The target was an SRPBCC family protein from Cytophagaceae, possibly a single domain of it: MPSFRVETLINSPIDYVWALFDQDLLAKLSPPFPPISINRFDGCNKGDLVQLEIKLGFFSLYWDSEITEDFQGEDIIYFIDEGTRIPLGITNWKHHHILEKRNAQQTMVIDQISYSTSSKFLDILLYPLLWGMIIYRKPFYQSLLTLR

The starting design was a 64-residue minibinder with three helices: MTEEEKKKEYKRLGRKVIKAIEEGKLKDFDYYLDQIAELEKSDDVPDFEDKKQVMELLVEVYGN

The site centered on a largely hydrophobic helical stretch of the target, comprising K120, F121, L122, I124, L125, L126, P128 and L129. Target loops added the polar S118 and S119 as well as L88 and G89, and strands contributed L56, F59, S60 and L61. All structures and binding effects described here were computed, not measured.

Each variant was built on the current lead, meaning the best design up to that point. On the matter of the first substitution, E40->A, predicted binding suffered. E40, in binder helix 2, had formed a hydrogen bond to target S119. Alanine's methyl group cannot do that, a plausible reason for the loss, although the variant could not be placed on the target with confidence. The starting design remained the lead.

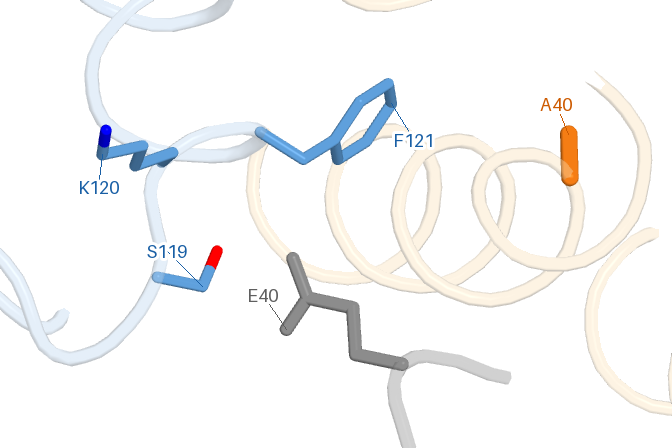
E40->A near target S119, K120 and F121, with the variant laid onto the earlier pose, the old side chain in gray, the new one in orange and target residues in blue. In every panel, a dashed line is a polar contact in that particular model; the discussion ignores those that don't recur across predictions.

I'd call L58->M a predicted loser for binding the target. L58, in binder helix 3, had rested against target I124 and P128, and the methionine variant gave no reliable bound arrangement. Methionine is also hydrophobic, but its flexible, unbranched chain may have fitted this surface less well.

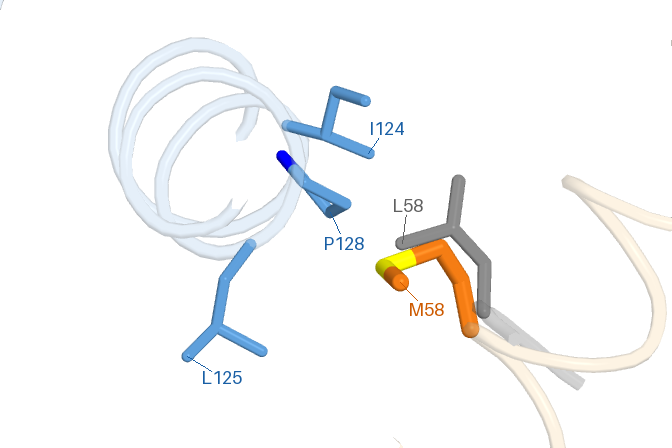
L58->M beside target I124, L125 and P128.

For the V54->L variant, the computed verdict was detrimental. V54, also in binder helix 3, had touched target I124. The variant's position on the target was uncertain, so crowding by the longer leucine was only a possible explanation.

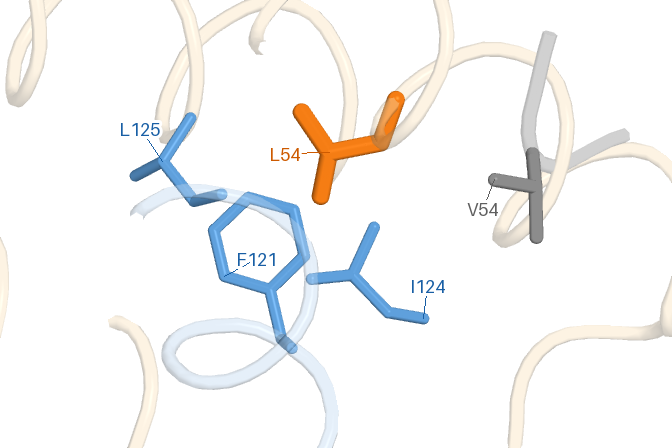
V54->L laid onto the earlier pose, with target F121, I124 and L125.

With L33->I, the binder was predicted to bind more weakly than the current lead. L33, in binder helix 2, had lain against target L122, and no dependable complex emerged with isoleucine. The two side chains are isomers, but isoleucine branches closer to the backbone, which may have suited this helical position less well.

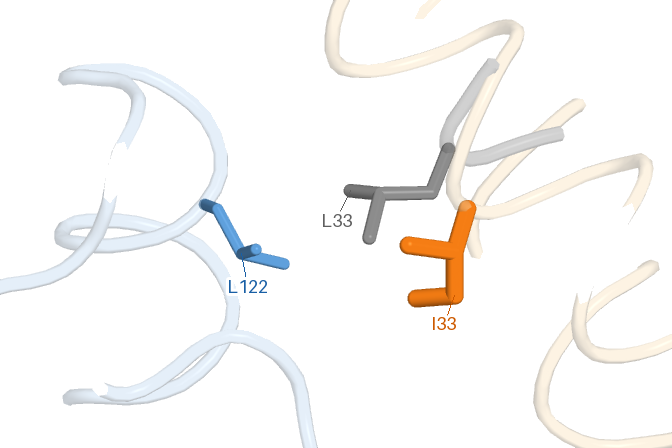
L33->I next to target L122.

On the matter of Y10->F together with E49->D, predicted binding improved greatly. Position 10, in binder helix 1, met target F121 with either ring, but phenylalanine brought no hydroxyl to that nonpolar contact. In the binder's loop, E49 had only grazed target K120, whereas the shorter D49 formed a salt bridge with it. Binder E40 also gained a hydrogen bond to the backbone of target K120. Either substitution, or both, could have produced the gain, and the pair was carried forward as the new lead.

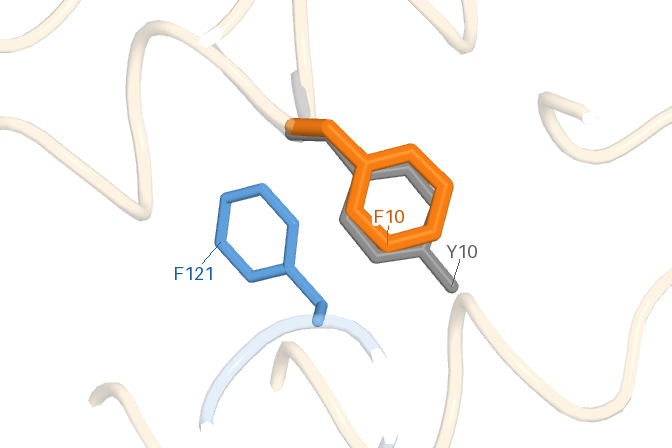
Y10->F beside target F121.

I'd call F29->I a loser in terms of expected binding. The ring of F29, in binder helix 2, had leaned on target L88, which isoleucine scarcely reached. Binder L33 picked up a contact with L88, and binder E40 a hydrogen bond to the backbone of target F121, but these apparently did not make up for the ring.

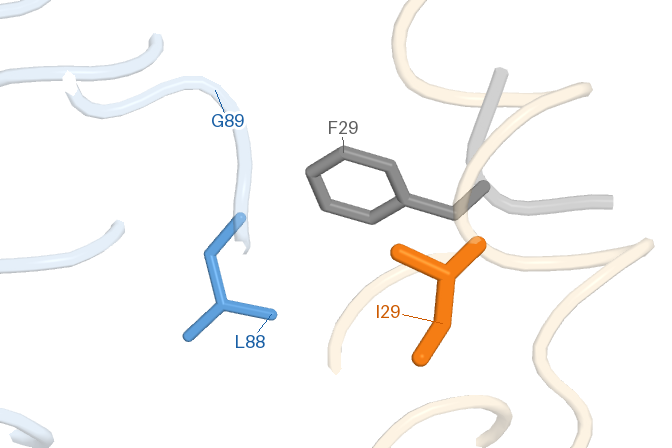
F29->I with target L88 and G89.

The variant combining E40->H and Y62->F was computed to be strongly detrimental. Binder E40 had hydrogen-bonded to target S119 and the K120 backbone. Y62, in binder helix 3, had hydrogen-bonded to the backbone of target L125 while lying against P128. Histidine lacks the carboxylate and phenylalanine the hydroxyl, so both polar attachments may have been disrupted. The variant had no trustworthy placement, and the effects of the two substitutions could not be separated.

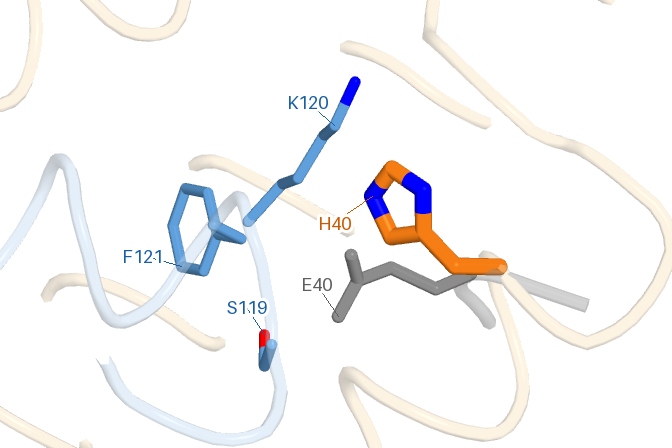
E40->H laid onto the earlier pose, with target S119, K120 and F121.

Next came L33->N, and this binder was predicted to bind more strongly than the current lead. Where leucine had made a nonpolar contact with target L122, asparagine formed a hydrogen bond to target S118. Binder E40 also settled against target K120 and gained a hydrogen bond to the F121 backbone. Position 33 seemed to lie at the edge of the hydrophobic patch, where a small amide could use a polar partner unavailable to leucine or isoleucine. N33 was carried forward.

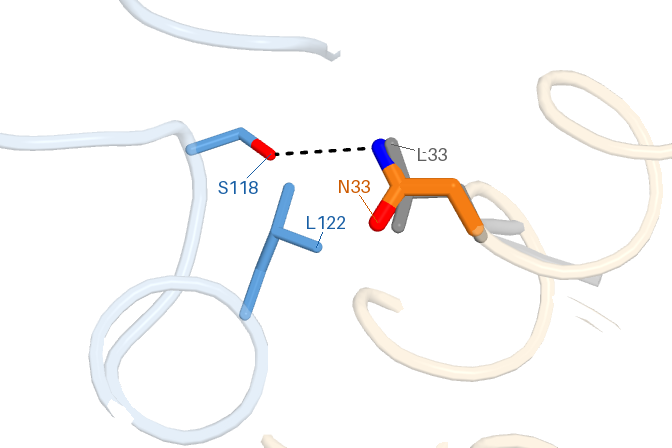
L33->N with target S118 and L122.

As for Y62->R, predicted binding suffered badly. Tyrosine had given the binder both a hydrogen bond to the backbone of target L125 and a ring against P128. With arginine, the bound arrangement was unresolved. Arginine can donate hydrogen bonds, but its charge and flexibility probably made it a poor replacement on so nonpolar a surface.

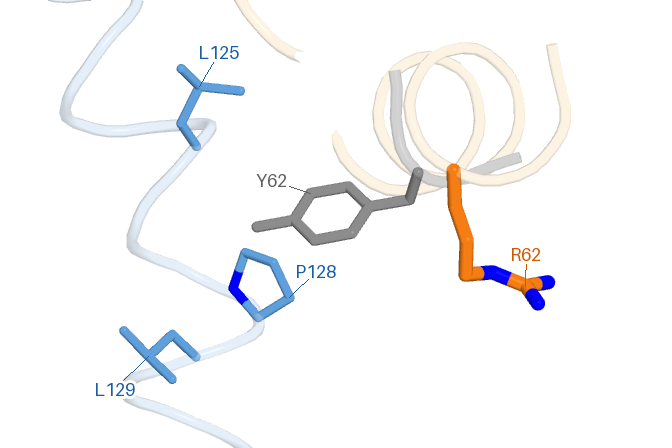
Y62->R near target L125, P128 and L129.

I'd call Y62->Q a heavy loser for predicted binding. Glutamine only brushed target L125 and P128, which tyrosine had engaged directly, and binder I21 lost its contact with target L129. A neutral hydrogen-bond donor was apparently not enough, suggesting that the reach and flat face of the ring mattered too.

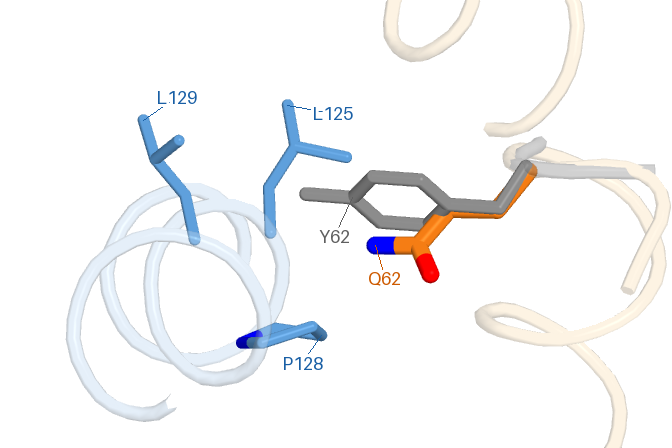
Y62->Q near target L125, P128 and L129.

For E3->K with F10->Y, the computed verdict was strongly detrimental. Position 3, in binder helix 1, had no lasting contact with the target as either residue. Position 10 still met target F121, but binder E40 lost its hydrogen bond to target S119. The restored hydroxyl was the likelier cause because it sat at the interface, although an effect of the charge reversal at position 3 could not be excluded.

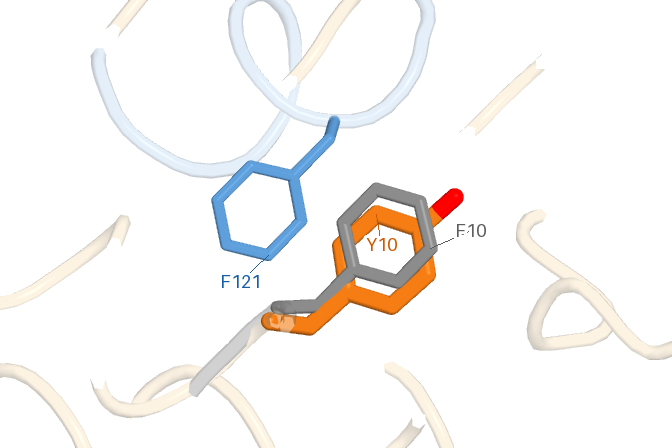
F10->Y beside target F121.

With V61->I, the binder was expected to bind more strongly than the current lead. V61, in binder helix 3, had contacted target L125. Isoleucine kept that contact and also reached target F121, while binder L58 lost touch with target I124. The extra carbon plausibly filled space between hydrophobic side chains of the target helix. I61 joined the lead.

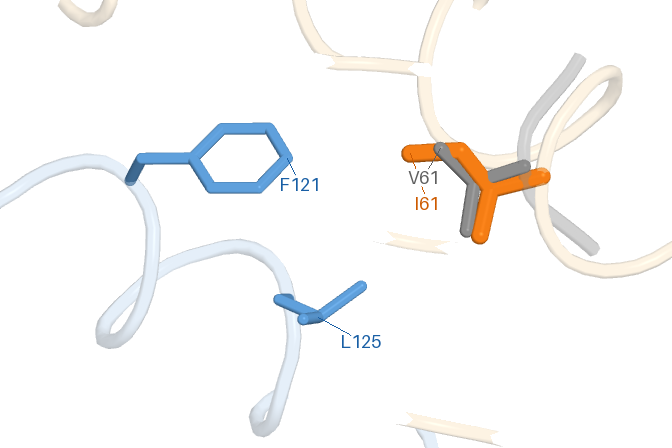
V61->I with target F121 and L125.

On the matter of L26->F plus D49->K, modelled binding suffered. L26, in binder helix 2, had sat against target F59 and L61, and phenylalanine extended to L56 and L88 as well. Binder F29 gained contact with target L122, and binder L58 regained target I124. K49, however, gave up the salt bridge to target K120 and found no steady partner. Replacing an attractive charge with a repulsive one may have outweighed the added packing, but neither substitution was tested alone.

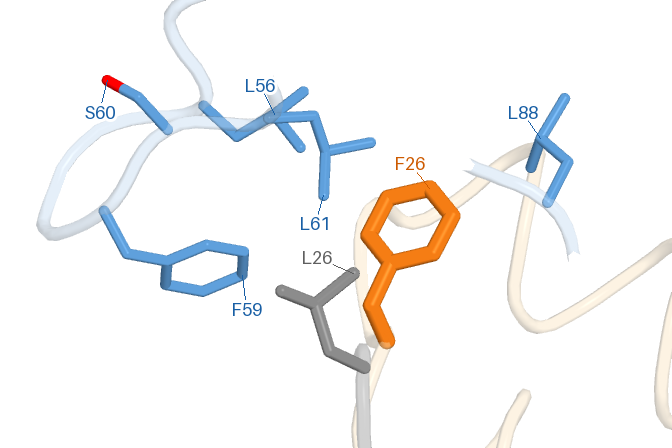
L26->F among target L56, F59, S60, L61 and L88.

I'd call F29->V a predicted loser for binding. Like isoleucine before it, valine hardly reached target L88, where the phenylalanine ring had rested. Binder N33 gained a contact with target L122, but a short, branched side chain again seemed inadequate at position 29.

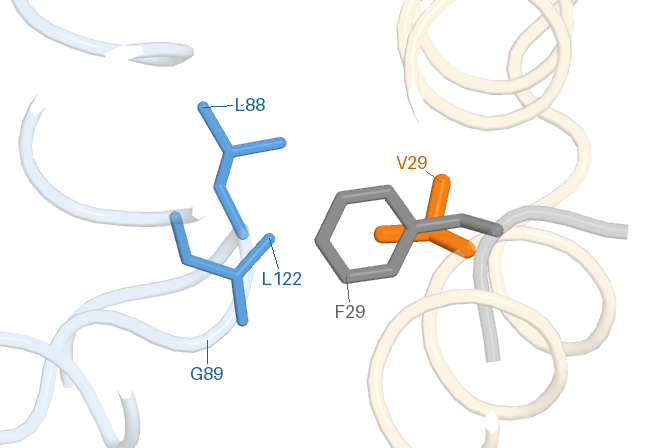
F29->V with target L88, G89 and L122.

The I36->Q variant was computed to be highly detrimental. Position 36, in binder helix 2, touched target F121 both before and after. Elsewhere, binder E40 lost its hydrogen bond to target S119, and target I124 lost contact with binder V54 while regaining L58. A polar amide was probably costly to bury against F121 and may have unsettled its neighbors, so keeping a contact did not mean keeping its value.

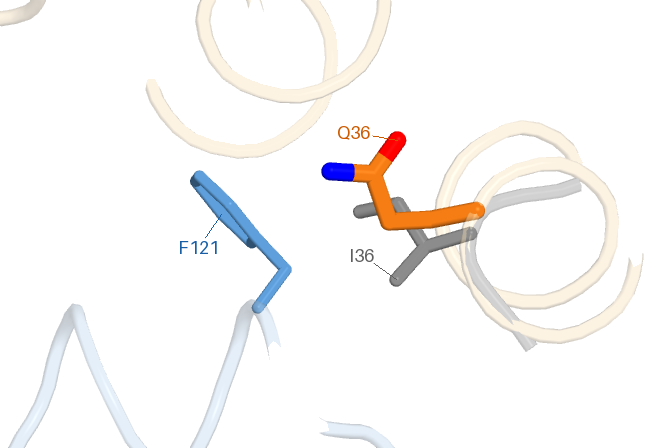
I36->Q beside target F121, with the old binder laid onto the new pose.

With E40->F, the binder was predicted to bind far more weakly than the current lead. Binder E40 had nestled against target S119 and K120, hydrogen-bonding to S119 and to the backbone of K120 and F121. A carboxylate suits the exposed backbone amides at the start of a helix, and a phenyl ring cannot take over those bonds. The variant had no convincing bound arrangement, but this explanation also fitted the alanine and histidine variants.

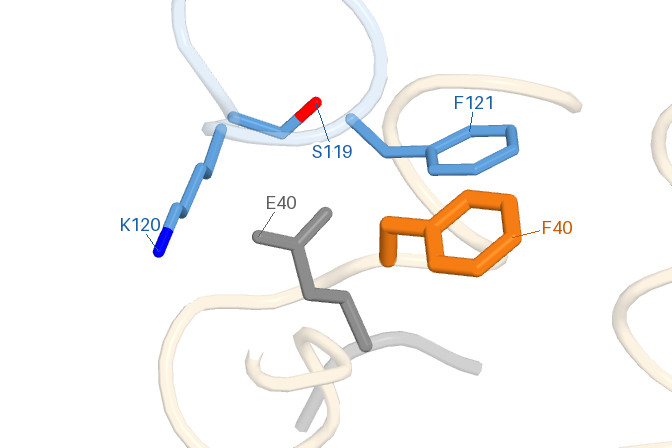
E40->F near target S119, K120 and F121.

As for F48->Y combined with L58->R, predicted binding suffered severely. F48, in the binder's loop, had covered target K120, F121 and I124, while binder L58 had met target P128. Both substitutions brought polar groups to largely nonpolar contacts, so either could have been responsible. The variant could not be positioned reliably enough to say more.

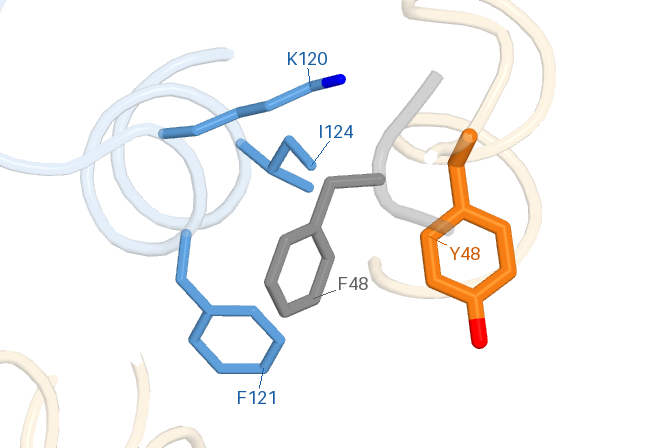
F48->Y with target K120, F121 and I124.

I'd call Y62->I a predicted loser by a wide margin. Isoleucine offered neither a hydroxyl for the backbone of target L125 nor a ring for P128, and its own contacts remained uncertain. Taken with the arginine and glutamine variants, this suggested that the position needed tyrosine's combination of shape and hydrogen bonding.

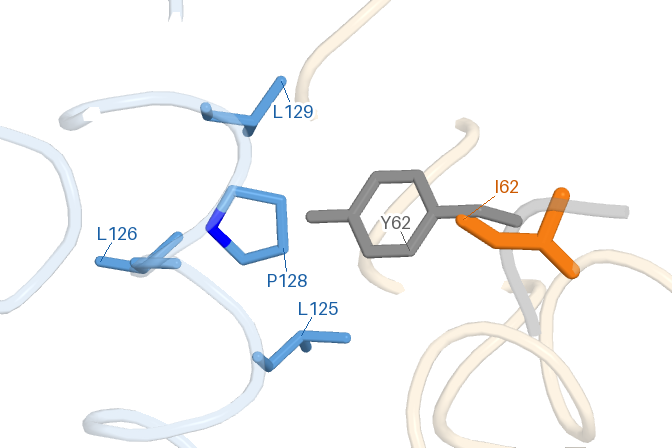
Y62->I laid onto the earlier pose, with target L125, L126, P128 and L129.

For the F29->M variant, the computed verdict was detrimental. Methionine kept phenylalanine's contact with target L88, while binder N33 and Y62 gained packing against target L122 and L125, respectively. The contacts did not explain the loss, although a preference for a broad, rigid ring would fit all three replacements at position 29.

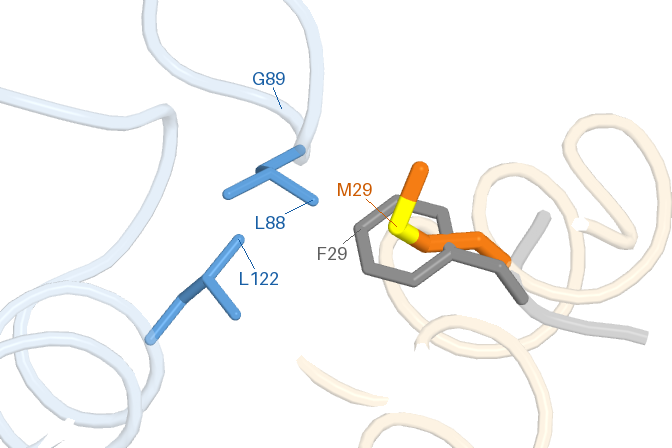
F29->M with target L88, G89 and L122.

The best design overall carried Y10->F, L33->N, E49->D and V61->I. Its interface was modelled with confidence, and it was predicted to bind far better than the starting design. Its sequence was: MTEEEKKKEFKRLGRKVIKAIEEGKLKDFDYYNDQIAELEKSDDVPDFDDKKQVMELLVEIYGN

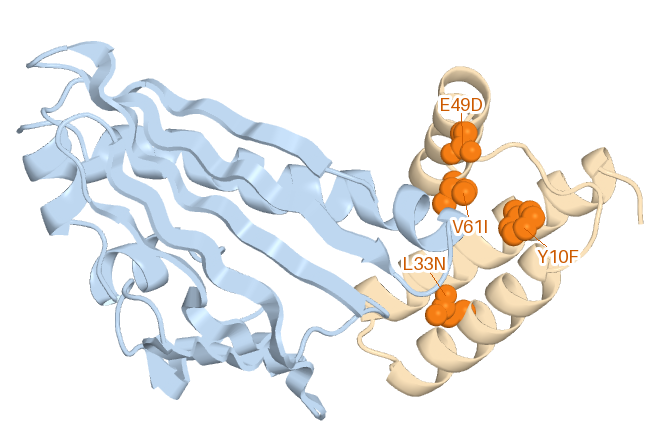
The whole final complex, with the target in pale blue, the binder in pale orange and the side chains that differ from the start as orange spheres.

Against this target, the predictions favored a hydrophobic binder face with polar attachments at its edges. Binder F10, I36, F48 and I61 surrounded target F121, with isoleucine preferred to valine at position 61. Binder V17, I18 and I61 covered target L125, F48 and V54 met target I124, and L58 met target P128. Binder I21, L26 and F29 extended the face to target L88, L129 and the strand residues, with an aromatic ring favored at position 29.

Among polar residues, the predictions favored glutamate at binder position 40 for target S119 and the adjoining backbone, and tyrosine at 62 for the backbone of target L125. Aspartate at 49 paired with target K120, although its benefit was seen only together with F10. Asparagine was preferred at 33, even though its hydrogen bond to target S118 was not among the contacts of the final complex.

The predictions argued against replacing binder E40 or Y62, giving up the ring at 29, or putting a polar amide at 36. Less certainly, because these came in pairs with other substitutions, they argued against hydroxyls at 10 and 48 and positive charges at 49 and 58. Even conservative exchanges at 54 and 58 lowered predicted binding, so side-chain shape appeared to matter as well as hydrophobicity.